The target is an actinomycete glyoxylase-like metal-dependent hydrolase of beta-lactamase superfamily II, possibly just one domain of it. The binder is an antibody Fv. All structures and binding effects here are computed estimates that only experiments could confirm.

Target sequence: MLHVASLDLVVAGDVIYNDVHQFLREAQGDGINAWLRAIDAVESLRPRLVVAGHKNKVLDDDARRTIRETREYLTTAATMLAEQTTALDFFNAMLQRFPDRLNPGALWGGATALYA

Starting design: VH: EVQLQESGPSLVKPSQTLSLTCSVTGDSIGGGLWSWIRKFPGNKLEYMGYISDNGITYYHPSLKSRISITRDTSKNQHYLQLSSVTTEDTATYYCANFTLDYWGEGTLVTVSA VL: DIVLTQSPATLSVTPGDSVSLSCRASQSVRNFLHWYQQKSHESPRLLIKYANKLESGIPSRFSGSGSGTDFTLSINSVETEDFGMYFCQQISEFPLTFGGGTKLEIK

This is the structural model for those sequences.
């Protein structure tokens, strides 16, 4: 479980996001893999609905969609970390891939932590 | 949906400190990094810096010795201070989010004796 | 710092004309370039992200093209509400910088 006190965010409590940029402070080291395993644990319960810790309130709580999208964001971030050399390049690459998710400030906050 | 509004004095004397407030409303999801930008006479725009809700800042290198950006999260406000102003600091000052898709209305600050 | 040079400084056109505005960067910014519109007494408005992505709510008569150092904003069939200033901005490296602007005015 990742706790990010500065954003009032508990990553383990926020294993699933719904149309919001994910806070990637834990992506260093094995953090992405640990998050992916937590998603697998949620998926193994075969839920129909998942209430995300951070969500676009005009969208539904569909489990299949939110699980898929949360996982896709993390796997894309892992690829971008291998390809991009600066926080700003990572931010721009991720924002172009996920242009419509809410709260791009969380993406920048994560980027600065990852490339520190 | 985010709304931003600048406030502060419109006239500042040379050598004084320019102080502005940005008030943010409607930011239940969209916040976290707030920017200051200024537009000089002649249409030159300058990105001045940002502050995060947890207090991490970035400042334009040319302003670093004179600029301070702070925040009060309980009031949902952030503040610009620019010390030792000259007439060259006369500009319209804007606050915005980090990605610059939400801007305040702007406030003209004139530096004059 | 990356310098963005916009040309022409002023374009005088009649509504219905199609126009192109140029932005040239002093070094490659890849596609990390945005376009803004600013009308008199208004704040800047984001039009185009990442060279060619139209921002939500912006009319389809606006389009962007280019990469590297040379970028173009195109307005197909200018409308009366389009007159004002247009700025490019690079987000490739800090400090983030803007072009000097192109004024679009009625002939």
């Amino acid at each position: 479980m990742l706790h990010v006190a500065s954003l009032d965010l508990v990553v383990a409590g926020d294993v699933i996001y719904n149309d919001v940029h994910q806070f990637l402070r834990e992506a260093q080291g094995d953090g992405i893999n640990a998050w992916l395993r937590a998603i697998d644990a949620v998926e193994s319960l075969r839920p129909r609905l998942v209430v995300a810790g951070h969500k676009n309130k005009v969208l539904d709580d569909d489990a299949r969609r939110t699980i898929r999208e949360t996982r896709e964001y993390l796997t894309t971030a892992a690829t971008m970390l291998a390809e991009q050399t600066t926080a700003l390049d990572f931010f721009n690459a991720m924002l172009q891939r996920f242009p419509d998710r809410l709260n791009p400030g969380a993406l920048w906050g994560g980027a600065t932590a990852l490339y520190a | 949906e985010v709304q931003l509004q600048e406030s502060g004095p419109s006239l500042v004397k040379p050598s004084q400190t320019l102080s502005l407030t940005c008030s943010v409303t409607g930011d239940s999801i969209g916040g976290g990094l707030w920017s200051w930008i200024r537009k000089f006479p002649g249409n030159k725009l300058e990105y001045m810096g940002y502050i995060s809700d947890n207090g991490i800042t970035y400042y334009h290198p040319s302003l670093k010795s004179r600029i301070s950006i702070t925040r009060d999260t309980s009031k949902n406000q952030h503040y610009l201070q620019l010390s030792s102003v000259t007439t060259e600091d006369t500009a319209t000052y804007y606050c915005a989010n980090f990605t610059l898709d939400y801007w305040g209305e702007g406030t003209l600050v004139t530096v004059s004796a | 710092d990356i310098v963005l040079t916009q040309s022409p400084a002023t374009l005088s056109v009649t509504p219905g004309d199609s126009v192109s505005l140029s932005c040239r960067a002093s070094q490659s910014v890849r596609n990390f370039l945005h376009w803004y519109q600013q009308k008199s007494h208004e704040s800047p408005r984001l039009l185009i992200k990442y060279a060619n992505k139209l921002e939500s709510g912006i009319p389809s008569r606006f389009s962007g093209s280019g990469s590297g150092t040379d970028f173009t904003l195109s307005i197909n069939s200018v409308e009366t509400e389009d007159f004002g200033m247009y700025f490019c901005q690079q987000i490739s490296e800090f400090p983030l910088t803007f072009g000097g602007g192109t004024k679009l005015e009625i002939k």

H: and L: mark residues of the binder's heavy and light chains, and unprefixed residues belong to the target. Numbering runs sequentially along each chain.

The starting design sits on a largely helical surface. H:L33, H:Y50, H:F98 and L:F94 gather around W108, to which H:Y50 also hydrogen-bonds. H:F98 and H:T99 meet F91, while H:T99, H:L33, H:I29 and L:F94 reach P104, G105, L102 and L88, respectively. On the more polar side, L:R30 forms a salt bridge with D89, L:N31 hydrogen-bonds to Q96, and L:F32, L:Y50 and the L:I91 backbone converge on N92. Each variant is built on and compared with the incumbent, the best design so far.

What does H:Y50F, in CDR-H2, do?

Result: The variant is a much poorer predicted binder. Tyrosine both lies against W108 and hydrogen-bonds to it, whereas phenylalanine keeps the ring without the hydroxyl. The variant cannot be placed reliably on the target, suggesting that this bond helps fix the orientation.

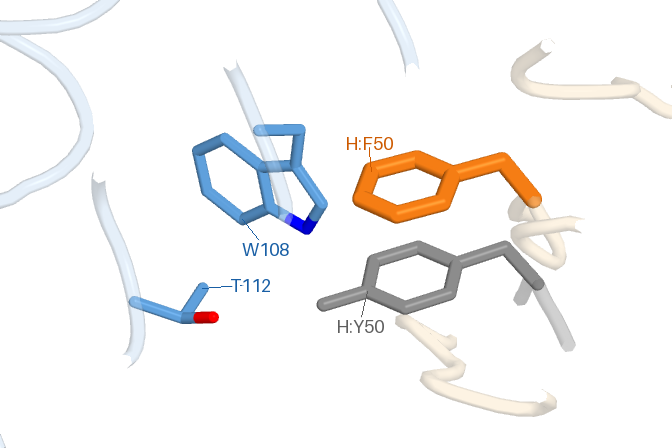
H:Y50F near W108 and T112, with the old side chain gray, the new one orange and target residues blue. Only one of the repeated predictions is pictured each time, with dashes for its possible hydrogen bonds; the text goes by what most predictions agree on, which may be fewer bonds.

How does L:R30Q, in CDR-L1, fare?

Result: Predicted binding is far poorer, again with no trustworthy pose. Glutamine is polar but neutral, so it cannot reproduce arginine's salt bridge with D89. That charge pair probably anchors the light chain.

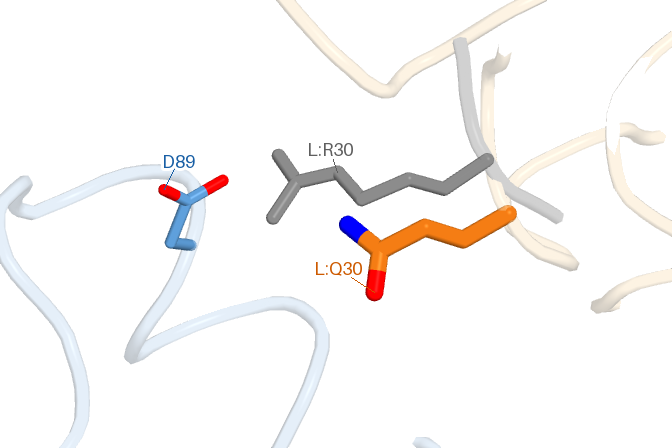
L:R30Q beside D89.

What comes of H:F98Y+L:F32W, in CDR-H3 and CDR-L1?

Result: This is about as good a predicted binder as the incumbent, which stays. The larger L:W32 extends from N92 to A93 and Q96, while H:Y98 keeps F91 but loses W108. Nearby, H:L33 takes over from H:T99 against F91 and P104, and L:Y50 loses its hydrogen bond to N92. Gains and losses may cancel, but the mutations cannot be judged separately.

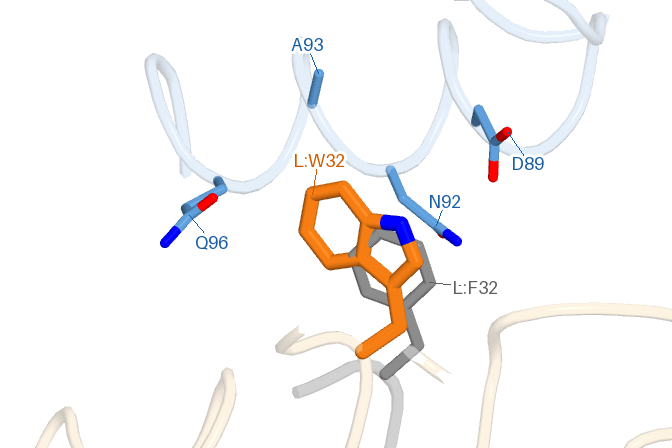
L:F32W with D89, N92, A93 and Q96.

And L:F32N on its own?

Result: Predicted binding is essentially unchanged, and the mutation is not kept. The small, polar asparagine rests against N92 as phenylalanine does, so this contact apparently does not require a ring.

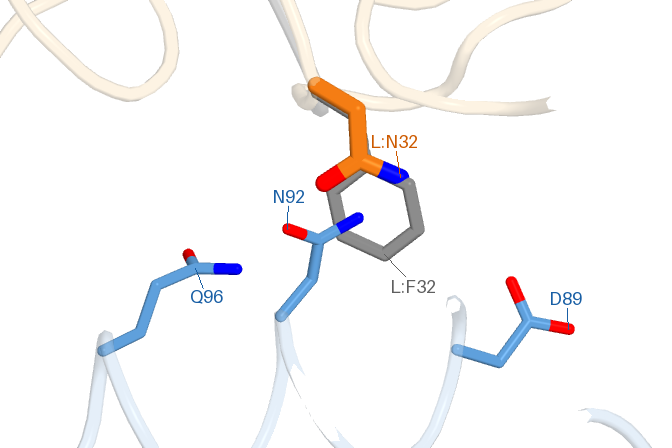
L:F32N with D89, N92 and Q96.

What happens with H:F98M?

Result: It makes a poorer predicted binder. Methionine still meets F91 but misses W108, while H:T99 loses F91 and P104 and H:L33 loses G105. A flexible chain may support this cluster less well than a flat ring. The W108 contact alone is an uncertain explanation, since the variant containing H:F98Y loses it too and holds level.

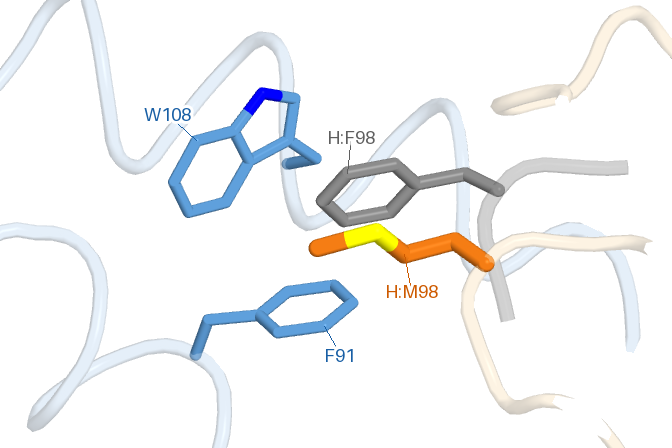
H:F98M with F91 and W108.

Where does H:G31L, in CDR-H1, lead?

Result: The variant is a better predicted binder and becomes the incumbent. Leucine only grazes N103, as glycine did, and H:T99 loses touch with F91, so the contacts do not explain the gain. Replacing a flexible glycine might steady the loop.

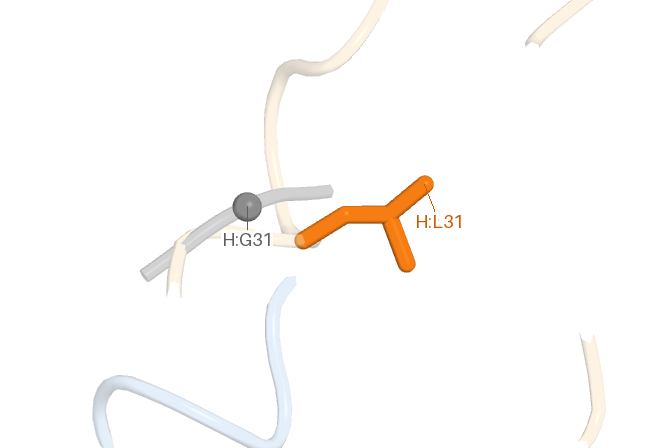
H:G31L, with no target residue close enough to draw.

What is the effect of L:I91A, in CDR-L3?

Result: A poorer predicted binder emerges. The hydrogen bond to N92 survives because it comes from the backbone, and H:T99 even regains F91. The cause is not evident in the contacts, though isoleucine's bulk may brace the surrounding loops.

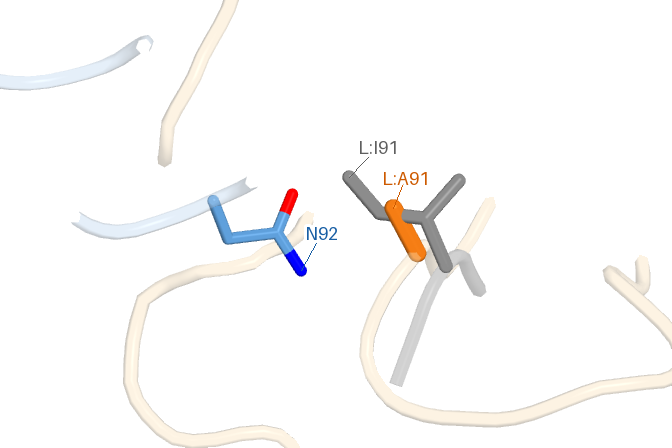
L:I91A beside N92.

How about H:G30N+H:Y50F?

Result: The pair is a far poorer predicted binder. H:N30 brushes only N103, where glycine also skimmed P104 and G105. H:F50 lies against W108 without the hydrogen bond. H:F98 leaves W108, H:T99 leaves P104 and L:Y50 stops bonding to N92, although L:R30 finds Q84. Since H:Y50F is damaging alone, the role of H:G30N remains unclear.

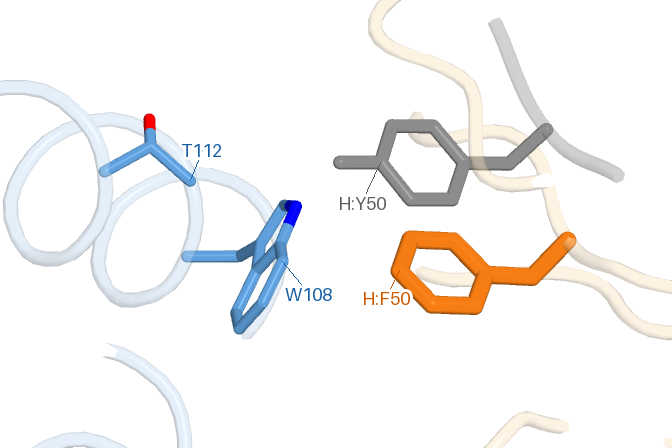
H:Y50F with W108 and T112.

What follows from L:L96A, in CDR-L3?

Result: Predicted binding becomes much poorer. Leucine makes only glancing contact with L88, and alanine makes no lasting contact with the target. So small a loss hardly explains the drop. The leucine may instead support the loop or the junction between heavy and light chains, as residues here often do.

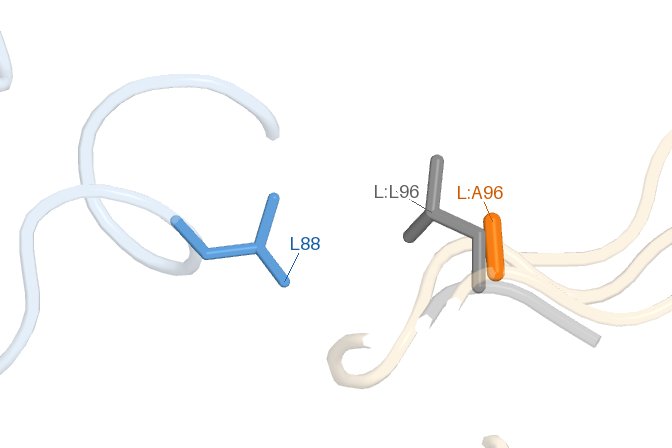
L:L96A near L88.

What does L:F94I do in the same loop?

Result: This is a much poorer predicted binder, with no dependable pose. Phenylalanine spans L88 and W108. Isoleucine is also hydrophobic, but it is shorter and branched, and probably cannot cover both.

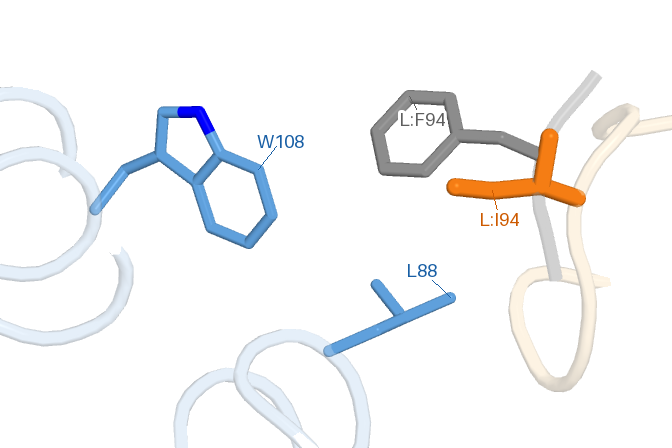
L:F94I with L88 and W108.

How does L:F32Y compare?

Result: It gives a better predicted binder and joins H:G31L in the incumbent. Tyrosine rests on N92 as phenylalanine did, and H:I29 returns to L102. A ring with a polar tip may suit these polar surroundings, but no new hydrogen bond appears, so the reason is uncertain.

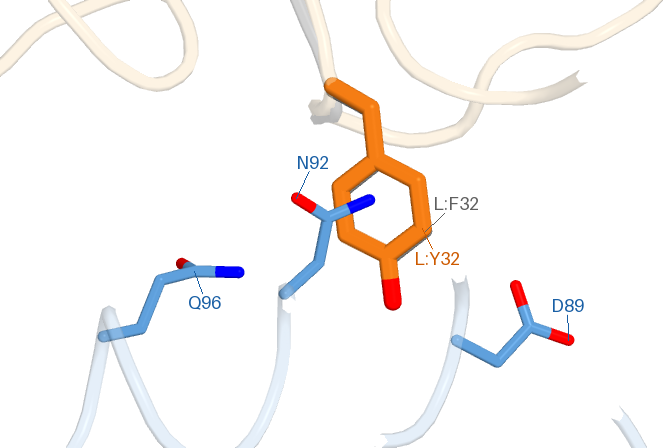
L:F32Y with D89, N92 and Q96.

What happens when H:Y50F+L:I91A are combined?

Result: The combination is a far poorer predicted binder, and the pose shifts. L:A91 retains the backbone bond to N92, but H:F50 cannot hydrogen-bond to W108. The contacts of H:F98 with W108 and H:T99 with P104 disappear, along with the bond from L:Y50 to N92. Each mutation is also unfavorable alone.

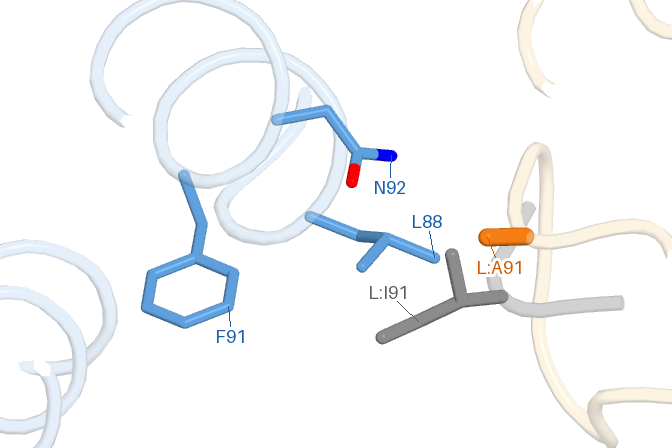
L:I91A with L88, F91 and N92.

What about H:Y50F+L:K53R, which adds a CDR-L2 mutation?

Result: Here too the variant is a much poorer predicted binder. Where lysine had no stable contact, L:R53 lies against Q96 and hydrogen-bonds to its backbone. H:G30 also gains a backbone bond to N103. Yet H:F50 lacks the bond to W108, H:F98 slips off W108 and H:T99 off P104. New contacts at the edge seem unable to make up for a disturbed center.

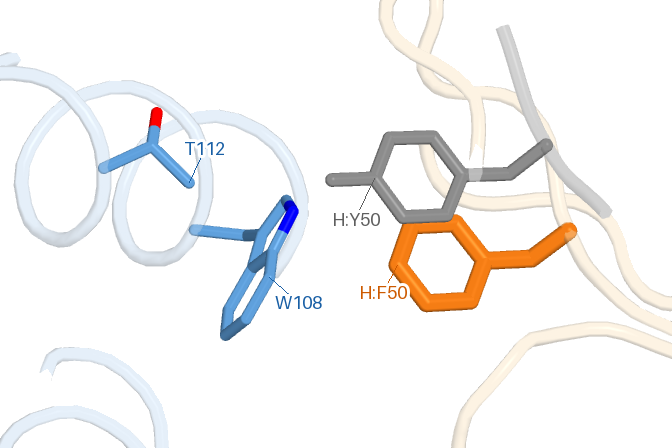
H:Y50F with W108 and T112.

What do H:L33V+H:N54E, in CDR-H1 and CDR-H2, bring?

Result: Together they make a better predicted binder, and both enter the incumbent. The smaller valine keeps leucine's contacts with G105 and W108. Asparagine only skirted R25, whereas the longer, negatively charged glutamate forms a salt bridge with it. That bridge is a plausible source of the gain, though neither mutation is tested alone.

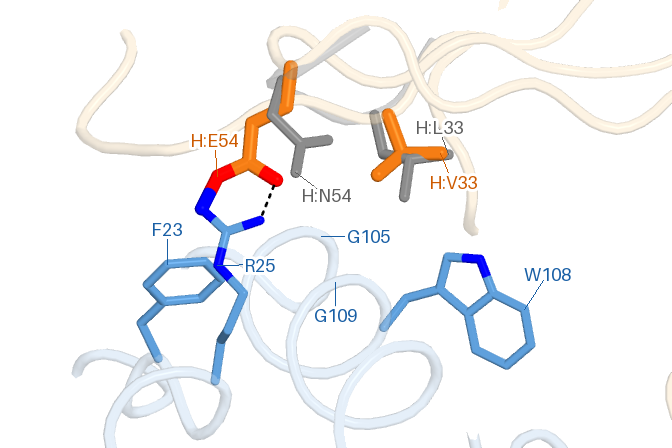
H:L33V+H:N54E with F23, R25, G105, W108 and G109.

How does H:G30A, in CDR-H1, turn out?

Result: It is neither a better nor a poorer predicted binder to any clear degree, so the incumbent stands. Alanine gives up glycine's faint contact with N103. The H:L31 backbone now bonds to N103 and H:D53 forms a salt bridge with R25, but these additions bring no evident benefit.

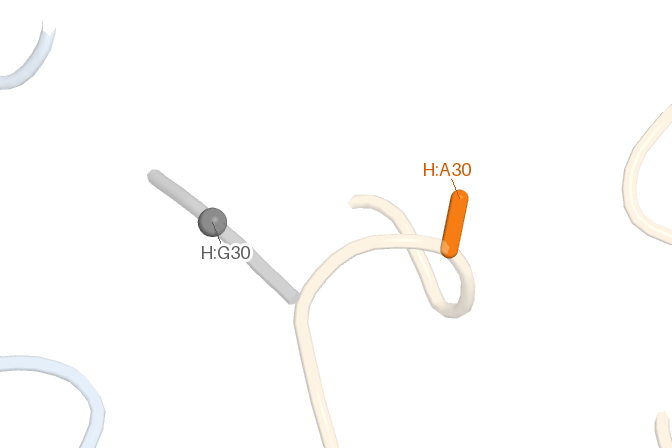
H:G30A, with the old binder laid onto the new pose and no target residue close enough to draw.

The best design overall carries H:G31L+H:L33V+H:N54E+L:F32Y. It is a far better predicted binder than the start, with a confidently modelled interface in which H:L31 now rests against F23.

Final design: VH: EVQLQESGPSLVKPSQTLSLTCSVTGDSIGLGVWSWIRKFPGNKLEYMGYISDEGITYYHPSLKSRISITRDTSKNQHYLQLSSVTTEDTATYYCANFTLDYWGEGTLVTVSA VL: DIVLTQSPATLSVTPGDSVSLSCRASQSVRNYLHWYQQKSHESPRLLIKYANKLESGIPSRFSGSGSGTDFTLSINSVETEDFGMYFCQQISEFPLTFGGGTKLEIK

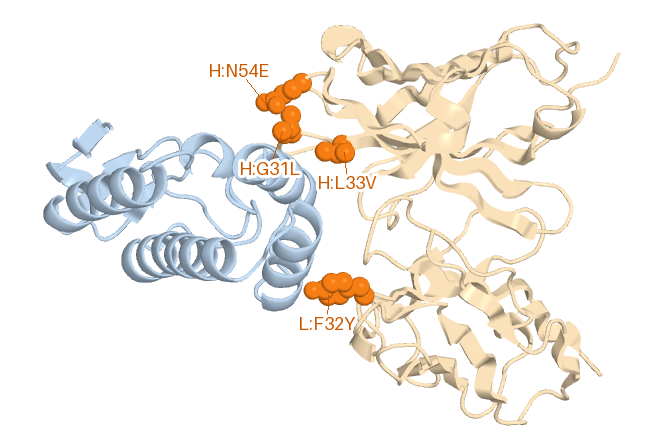
The whole final complex, with the target pale blue, the binder pale orange and side chains that differ from the start shown as orange spheres.

The predictions favor a binder that surrounds W108 with aromatic side chains: tyrosine at H:50 for its ring and hydrogen bond, phenylalanine at L:94 to span across to L88, and phenylalanine at H:98 to reach F91. Valine suffices at H:33, and leucine is preferred to glycine at H:31. Around this center they favor complementary charges, with arginine at L:30 facing D89 and, less certainly, glutamate at H:54 facing R25. The polar patch at N92 and Q96 is served by L:N31, L:Y50, the L:I91 backbone and L:32, which tolerates variety but does best with tyrosine.

The changes to avoid are removing the H:Y50 hydroxyl, neutralizing L:R30, and exchanging the rings at H:98 or L:94 for methionine or isoleucine, respectively. Trimming L:I91 or L:L96 to alanine also lowers predicted binding, even though their side chains make little direct contact with the target.